# Mutating a minibinder against cyclic pyranopterin monophosphate synthase

The target was cyclic pyranopterin monophosphate synthase from Trichodesmium erythraeum.

Target sequence: MTRDFSKFEQNLTHLDSEGAVKMVDVSTKVQTIRQAEAAGQVRMLPETFEAIQRGNSPKGDVLGTAKLAGIMAAKQTAQLIPLCHPLPLQKIDIELIPDPHLPGYQIRAMVKTKAETGVEMEALTAVSVAALTLYDMAKALEKSISIELIRLLSKSGGKSGDYMVK

Starting binder sequence: GGEDELTEEDLAEFYEQKDEILDFLLSMPGPLEEKAKKIMEILFGKPLSPRMMAILRKLYEKKAAARKAAQ

The two are predicted to dock like this:
């Protein structure tokens, strides 16, 4: 594998051969509306699920707290995922949807911004932290709670085109 | 000042999630000012204005009293 460090340095921090300051990103990217949707699920015993549905959790409003934690995590994604840049998120919707057949909760997050890069990681992080928060608030009832199937469902607005899970 | 105030869109988002925000703040230890500053700055991306802090304090104290009365 051959590396060309002179081009790398020239594009990041160096002046070009004509003395002009060259920006790290040599392309002019237009901001577009970027959207991503992610999902996951939290599987538990039926008695744990029923307790959460009835509001009998030892830590209070479990679903509302998990939703808020996911929103906060989406806004902090750049602090958690080292290669993500901070983005001004315009909309973050999180749902924890009861699924009596799992049993447990289906978690959906949709994130929208106007930016030069996508928000897939923000949506995935939102689901992940909402799930972790649900676990944390319910672990006194059941330590065997399982966080499963964290995945991207869709994205739109990027140069690579749209994505939709089958 | 004016730059620190929540926009109309931010205020709508705040009131839509008001109960979740207040419940979260009540579950956290420590003085309201410290935790509200952190949580609200994360949620809205700007420093918490003194006016918004005063509003939040009134709502927080009302919800804390209601929660205590329900116990």
């Amino acid at each position: 594998m051959t590396r060309d460090f002179s081009k790398f340095e020239q594009n990041l921090t160096h002046l070009d051969s004509e003395g002009a300051v060259k920006m790290v990103d040599v392309s002019t990217k237009v901001q577009t509306i970027r959207q991503a949707e992610a999902a996951g699920q939290v599987r538990m015993l039926p008695e744990t699920f029923e307790a959460i549905q009835r509001g009998n959790s030892p830590k209070g409003d479990v679903l509302g707290t998990a939703k808020l934690a996911g929103i906060m995590a989406a806004k902090q994604t750049a602090q958690l995922i080292p290669l993500c840049h901070p983005l001004p998120l315009q909309k973050i919707d999180i749902e924890l949807i009861p699924d009596p057949h799992l049993p447990g909760y289906q978690i959906r997050a949709m994130v929208k911004t106007k930016a030069e890069t996508g928000v897939e990681m923000e949506a995935l992080t939102a689901v992940s932290v909402a799930a972790l928060t649900l676990y944390d608030m319910a672990k006194a009832l059941e330590k065997s709670i399982s966080i499963e199937l964290i995945r991207l469902l869709s994205k739109s607005g990027g140069k690579s085109g749209d994505y939709m899970v089958k | 000042g004016g730059e620190d105030e929540l926009t109309e869109e931010d205020l709508a988002e705040f009131y839509e999630q008001k109960d979740e925000i207040l419940d979260f703040l009540l579950s956290m230890p420590g003085p309201l000012e410290e935790k509200a500053k952190k949580i609200m700055e994360i949620l809205f991306g700007k420093p918490l204005s003194p006016r918004m802090m005063a509003i939040l304090r009134k709502l927080y104290e009302k919800k804390a009293a209601a929660r205590k009365a329900a116990q």

All structures and changes in binding described here were predicted by computation, and none was measured.

## Round 1: F24Y

The binder mutation F24Y was predicted to be tolerated, with no clear gain, so the starting design remained the current lead. On the binder's first helix, phenylalanine lay against the target's helical residues T65, L68 and M72, and tyrosine kept those partners, presumably because it preserved the aromatic ring. Binder E20 also gained contact with target L68, while binder R67 reached target P58 and formed a salt bridge with target D61, all without evident benefit.

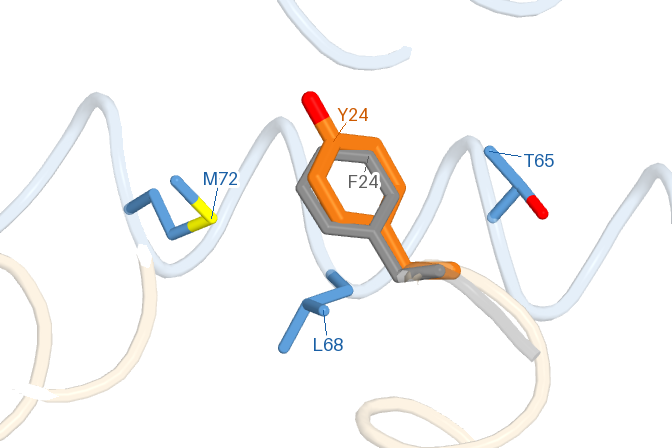
F24Y beside target T65, L68 and M72, with the old side chain in gray, the new one in orange and target residues in blue. Each close-up shows one of several predicted models, with close polar atoms joined by dashes; the text counts only contacts that most of the models share.

## Round 2: I42Q

With I42Q, the design was predicted to bind more weakly, and the mutation was dropped. The isoleucine, on the binder's second helix, had rested against target M72 and Q76. The glutamine variant could not be placed reliably on the target, but a polar amide was plausibly a poor substitute for a branched hydrocarbon next to methionine.

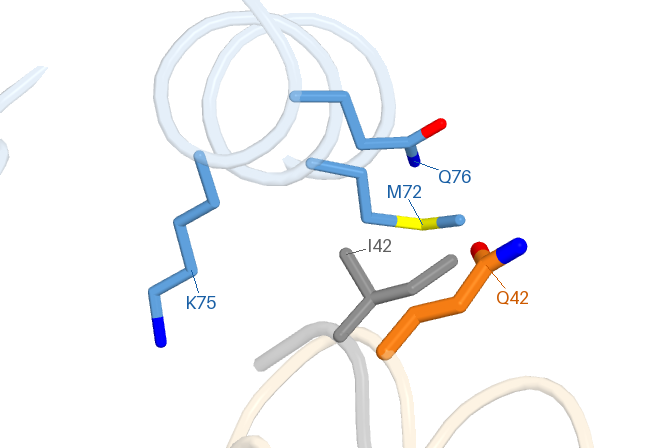
I42Q with target M72, K75 and Q76.

## Round 3: Q17K

Q17K left the modelled interaction about as strong as before and was not adopted. Glutamine on the first helix had only grazed target I71, so there may have been little to lose. The lysine's placement was uncertain, leaving no basis for assigning its positive charge a partner.

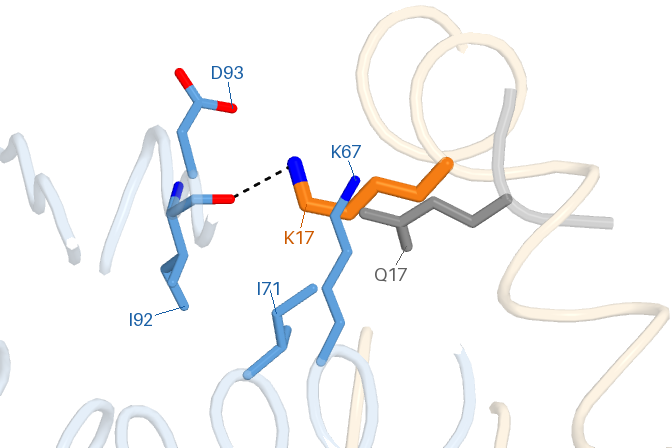
Q17K with target K67, I71, I92 and D93.

## Round 4: E13Q+Q17Y+I42L

The combination E13Q+Q17Y+I42L gave a poorer predicted binder and was set aside. Binder E13 and Q17 had made only marginal contact with target K75 and I71, respectively, whereas I42 had sat against target M72 and Q76. Reshaping that side chain may have spoiled its fit, but the variant had no dependable structure, and none of the mutations could be singled out.

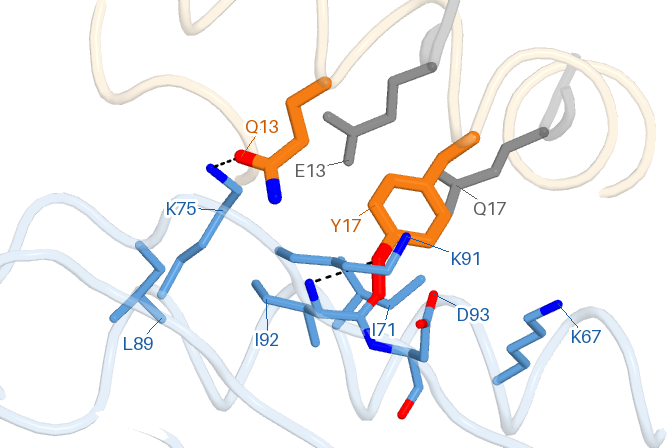
Q17Y and E13Q with target K67, I71, K75, L89, K91, I92 and D93.

## Round 5: I42E

I42E was predicted to be damaging, and isoleucine stayed. The new contacts could not be established. A carboxylate is costly to remove from water, and target M72, a partner of the original isoleucine, offered no compensating charge, which may explain the loss.

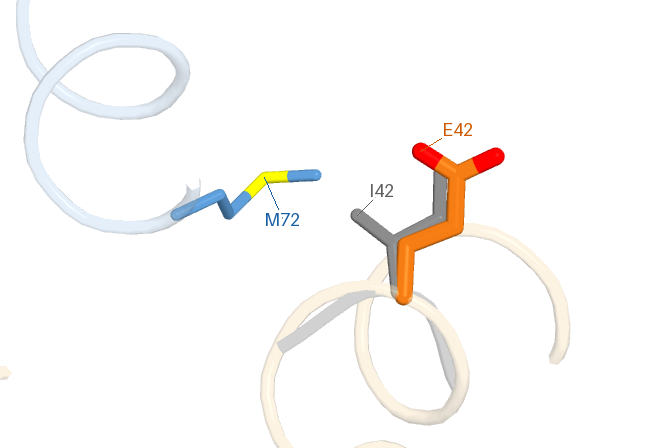
I42E near target M72, with the old binder laid onto the new pose.

## Round 6: D23S

The design carrying D23S was predicted to bind more tightly and became the current lead. Aspartate on the first helix had held its negative charge close to that of D61, in a target loop. Serine, small and neutral, made only light contact with target D61 and T65. The gain therefore probably owed more to relief of repulsion by a compact side chain than to new packing.

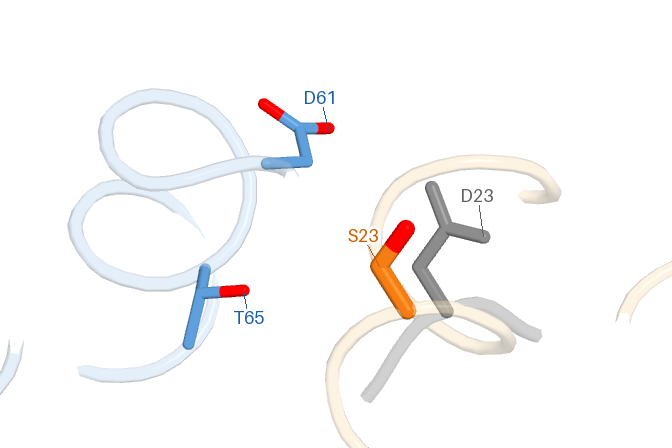
D23S with target D61 and T65.

## Round 7: I42R

The modelled interaction got weaker when I42R was added to the current lead, and the mutation was discarded. No trustworthy arrangement emerged for the arginine variant. Since both charges had now fared poorly here, the likelier problem was the loss of isoleucine's compact nonpolar surface against target M72 and Q76, whatever the sign of the charge.

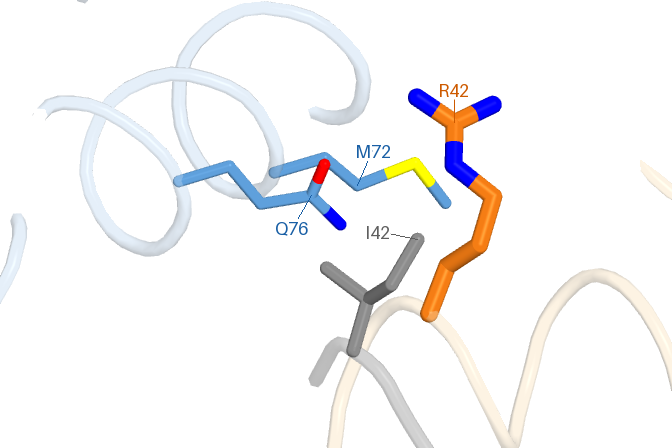
I42R with target M72 and Q76.

## Round 8: L43I

L43I made a poorer predicted binder and was not kept. Leucine on the second helix had nestled against target L68 and M72, and a backbone hydrogen bond linked it to target K75. Isoleucine has the same size and similar hydrophobicity but branches closer to the backbone. Its contacts were unresolved, though the result suggested that shape mattered at this site.

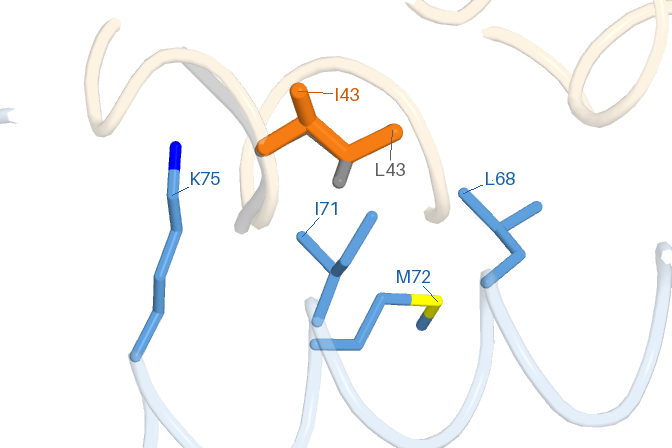
L43I with target L68, I71, M72 and K75.

## Round 9: I42S

After I42S, the design was predicted to bind more weakly, so the current lead stood. Serine could not be positioned with confidence. Being short and polar, it probably failed to cover the surface of target M72 and Q76 as isoleucine had.

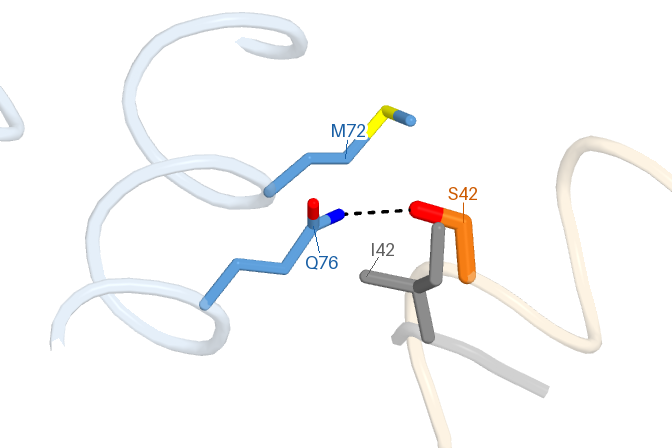
I42S with target M72 and Q76.

## Round 10: R67K

The binder mutation R67K was predicted to be neutral and was not carried forward. Neither arginine nor lysine at this third-helix position engaged the target consistently, and the exchange preserved the positive charge. Elsewhere, binder E16 gained a salt bridge with target K91, binder Q17 settled against target I71, and binder E20 traded target G64 for L68. These shifts brought no clear net advantage.

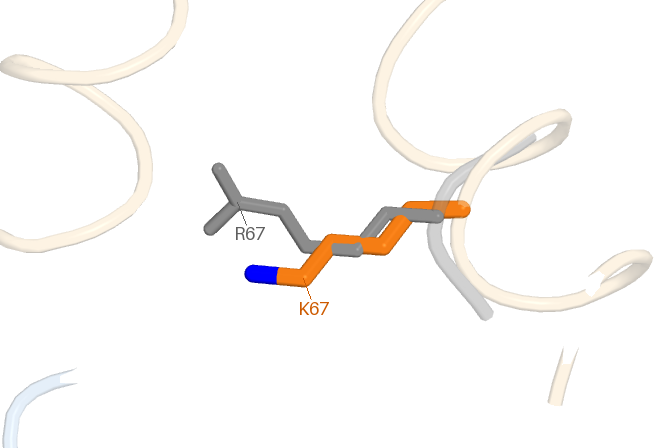
R67K with the old binder laid onto the new pose and no target residue close enough to be drawn.

## Round 11: S23H

S23H weakened the modelled interaction, and serine was retained. The serine had just brushed target D61 and T65, while the histidine variant gave no reliable geometry. An imidazole ring may have been too bulky there, which would mean that this position favored small size as well as the absence of negative charge.

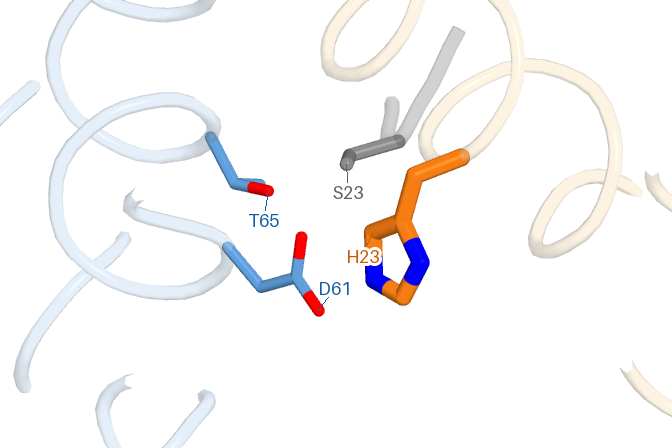
S23H with target D61 and T65.

## Round 12: I39V

I39V was predicted to be advantageous and joined D23S in the current lead. At this second-helix position, both isoleucine and valine lay against target M72, so the contacts did not explain the gain. Valine keeps the branched, nonpolar character with one carbon fewer, and it may simply have fitted more comfortably beside the methionine.

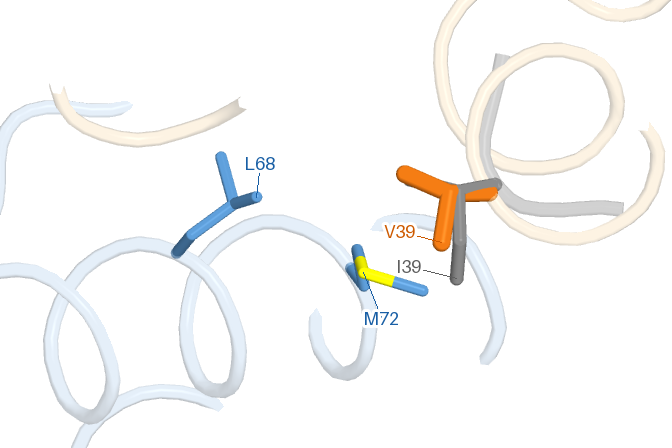
I39V with target L68 and M72.

## Round 13: E20S+F24Y+K63R

Together, E20S+F24Y+K63R produced a better predicted binder, and all three mutations entered the current lead. On the first helix, E20 had contacted target G64, K67 and L68, forming a salt bridge with the lysine. Serine gave up K67, stayed against G64 and L68, and made a hydrogen bond to the backbone of G64. Glycine's lack of a side chain can leave its backbone within reach of such a short polar group.

Binder Y24 kept the phenylalanine's contacts with target L68, A69 and M72 but not with T65. On the third helix, K63 had lacked a stable partner, whereas R63 formed a salt bridge with target D61. Binder E16 also came near the like charge of target D93. The new hydrogen bond and salt bridge were plausible contributors, but this round alone could not divide the credit.

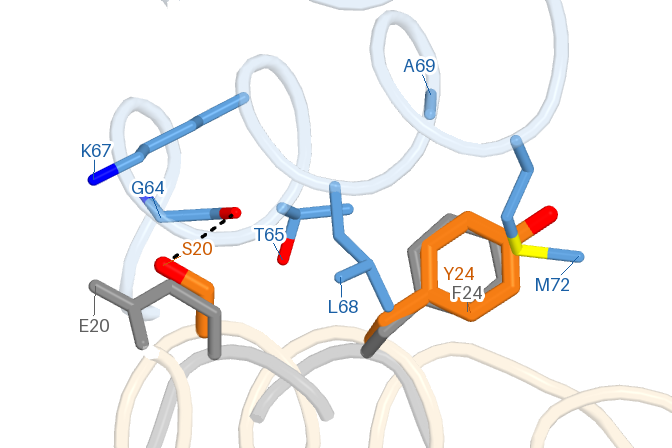
F24Y and E20S with target G64, T65, K67, L68, A69 and M72.

## Round 14: S27Q

Predicted binding was essentially unchanged by S27Q, and the current lead kept its serine. That first-helix residue had only skimmed target T65. The longer glutamine lay against target K59, T65 and M137 and hydrogen-bonded to the backbone of K59. The cost of ordering a flexible side chain and stripping water from its amide may have cancelled the value of the added contacts.

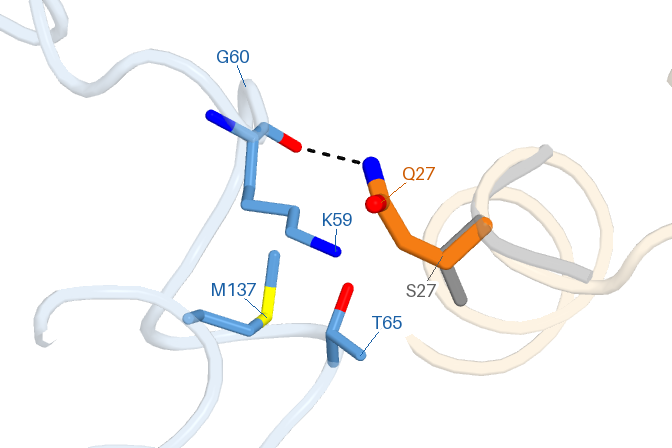
S27Q with target K59, G60, T65 and M137.

## Round 15: Y24V

With Y24V, the design was predicted to bind far more weakly, and the mutation was rejected. Tyrosine had spanned target L68, A69 and M72, a nonpolar patch on neighboring helical turns. The valine variant could not be placed with any certainty, but its short side chain probably could not cover the area that an aromatic ring did.

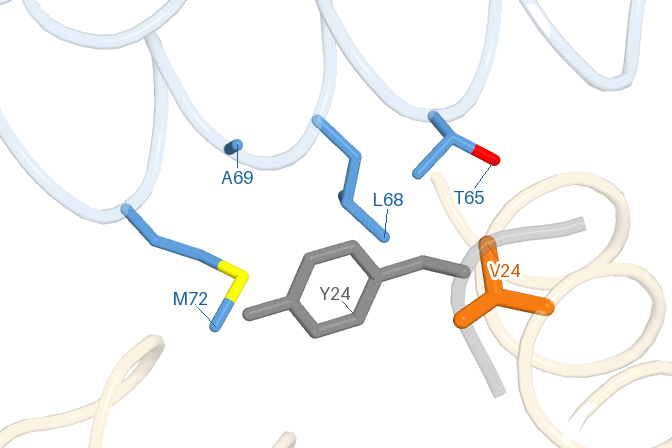
Y24V with target T65, L68, A69 and M72.

## Round 16: Y24F

The reversion Y24F made the modelled interaction weaker, so tyrosine stayed. Phenylalanine still met target L68, A69 and M72 and regained T65. Binder L43 added a contact with target I71, and binder E16 no longer sat near target D93. However, binder S20 lost target L68, and the salt bridge between binder R63 and target D61 disappeared.

This comparison isolated the tyrosine hydroxyl, which helped here although it had made no clear difference in round 1. Its value apparently depended on the other mutations acquired since then, perhaps because it favored a seating of the binder that suited S20 and R63.

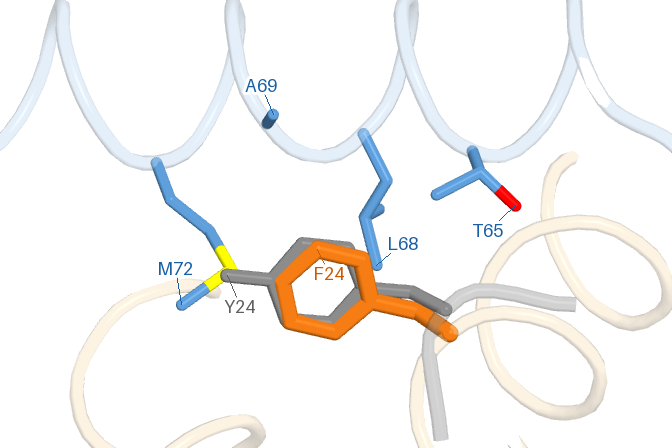
Y24F with target T65, L68, A69 and M72.

## Round 17: I42Q

I42Q, tried again on the current lead, was predicted to be severely damaging and was not kept. Glutamine remained against target M72 and replaced isoleucine's packing against target Q76 with a hydrogen bond. Elsewhere, binder V39 lost target M72, binder S20 lost its packing against target G64, and binder S23 exchanged its packing against target D61 for G64.

Binder L43 gained packing against target K75, and binder R63 a hydrogen bond to the backbone of target K59. The new contacts evidently did not compensate, and the scattered shifts suggested that isoleucine helped to seat the whole interface.

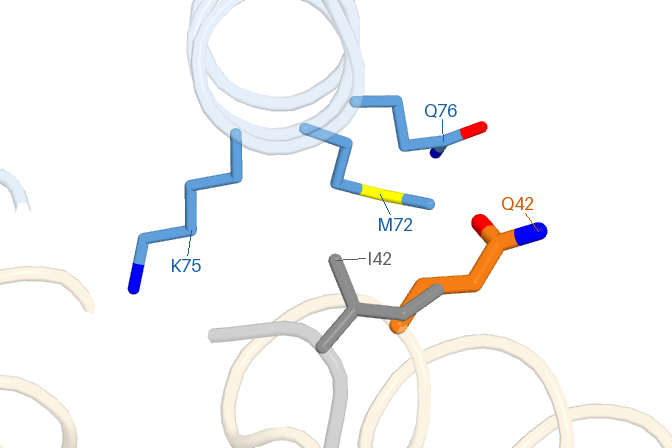
I42Q with target M72, K75 and Q76.

## Round 18: L43W

L43W yielded a much poorer predicted binder, and leucine was retained. The leucine had fitted against target L68 and M72, with a backbone hydrogen bond to target K75, while the tryptophan's contacts remained undetermined. Its large indole probably could not be accommodated, consistent with the sensitivity to shape suggested by L43I.

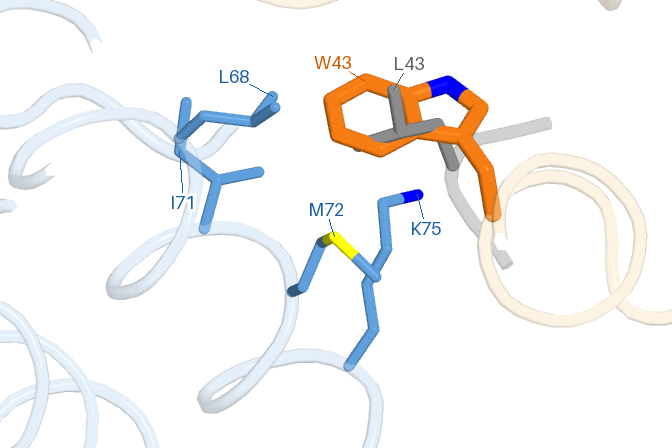
L43W with target L68, I71, M72 and K75.

## Round 19: V39Y

The modelled interaction got far weaker with V39Y, leaving the current lead unchanged. Valine had rested against target M72, and no reliable placement was found for tyrosine. With valine favored over both isoleucine and tyrosine, limited room was the simplest inference for this position.

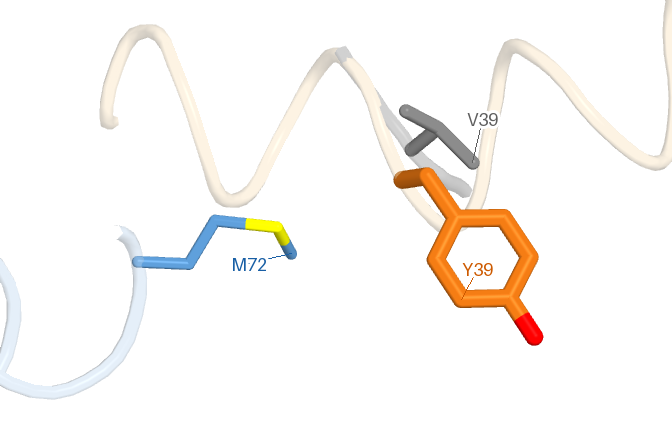
V39Y near target M72, with the old binder laid onto the new pose.

## The final design

The best design overall came from round 13 and carried E20S+D23S+F24Y+I39V+K63R. It was a far better predicted binder than the starting design, and its interface was modelled with moderate confidence.

Final binder sequence: GGEDELTEEDLAEFYEQKDSILSYLLSMPGPLEEKAKKVMEILFGKPLSPRMMAILRKLYEKRAAARKAAQ

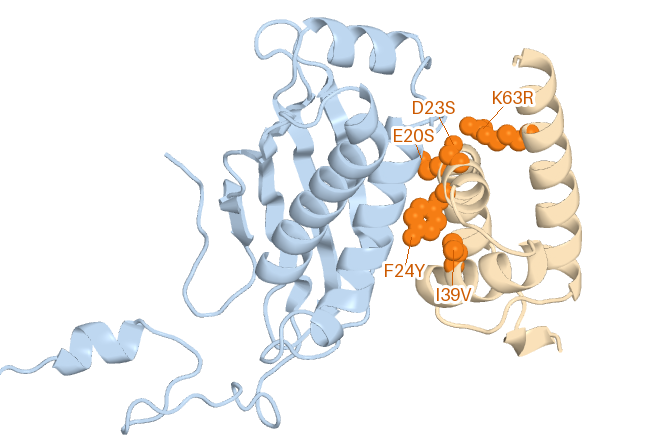
The whole final complex, with the target in pale blue, the binder in pale orange and the side chains that differ from the start as orange spheres.

## What the target wanted from a binder

The predictions favored closely fitted nonpolar side chains around target L68 and M72, supplied by binder I21, Y24, V39, I42 and L43, although I21 was never varied. Position 24 did best with an aromatic ring, and with tyrosine in the final background. Position 39 favored the small valine, position 42 isoleucine and position 43 leucine.

Around this core, the predictions favored a small neutral residue at binder position 23, where serine hydrogen-bonded to target D61 in the final model. Binder S20, bonded to the backbone of target G64, and binder R63, paired with target D61, were favored as part of a group with Y24 but were never tested singly. The final model also joined binder E16 to target K91 by a salt bridge and binder Q17 to target K67 by a hydrogen bond, though neither contact was shown to be necessary.

The predictions argued against polar or charged residues at binder position 42, large aromatics at 39 or 43, altered branching at 43, valine in place of the ring at 24, and aspartate or histidine at 23. Extra contacts alone, as at position 27, did not ensure tighter predicted binding. The favored designs kept a snug hydrophobic fit around target L68 and M72 and held negative charge away from target D61.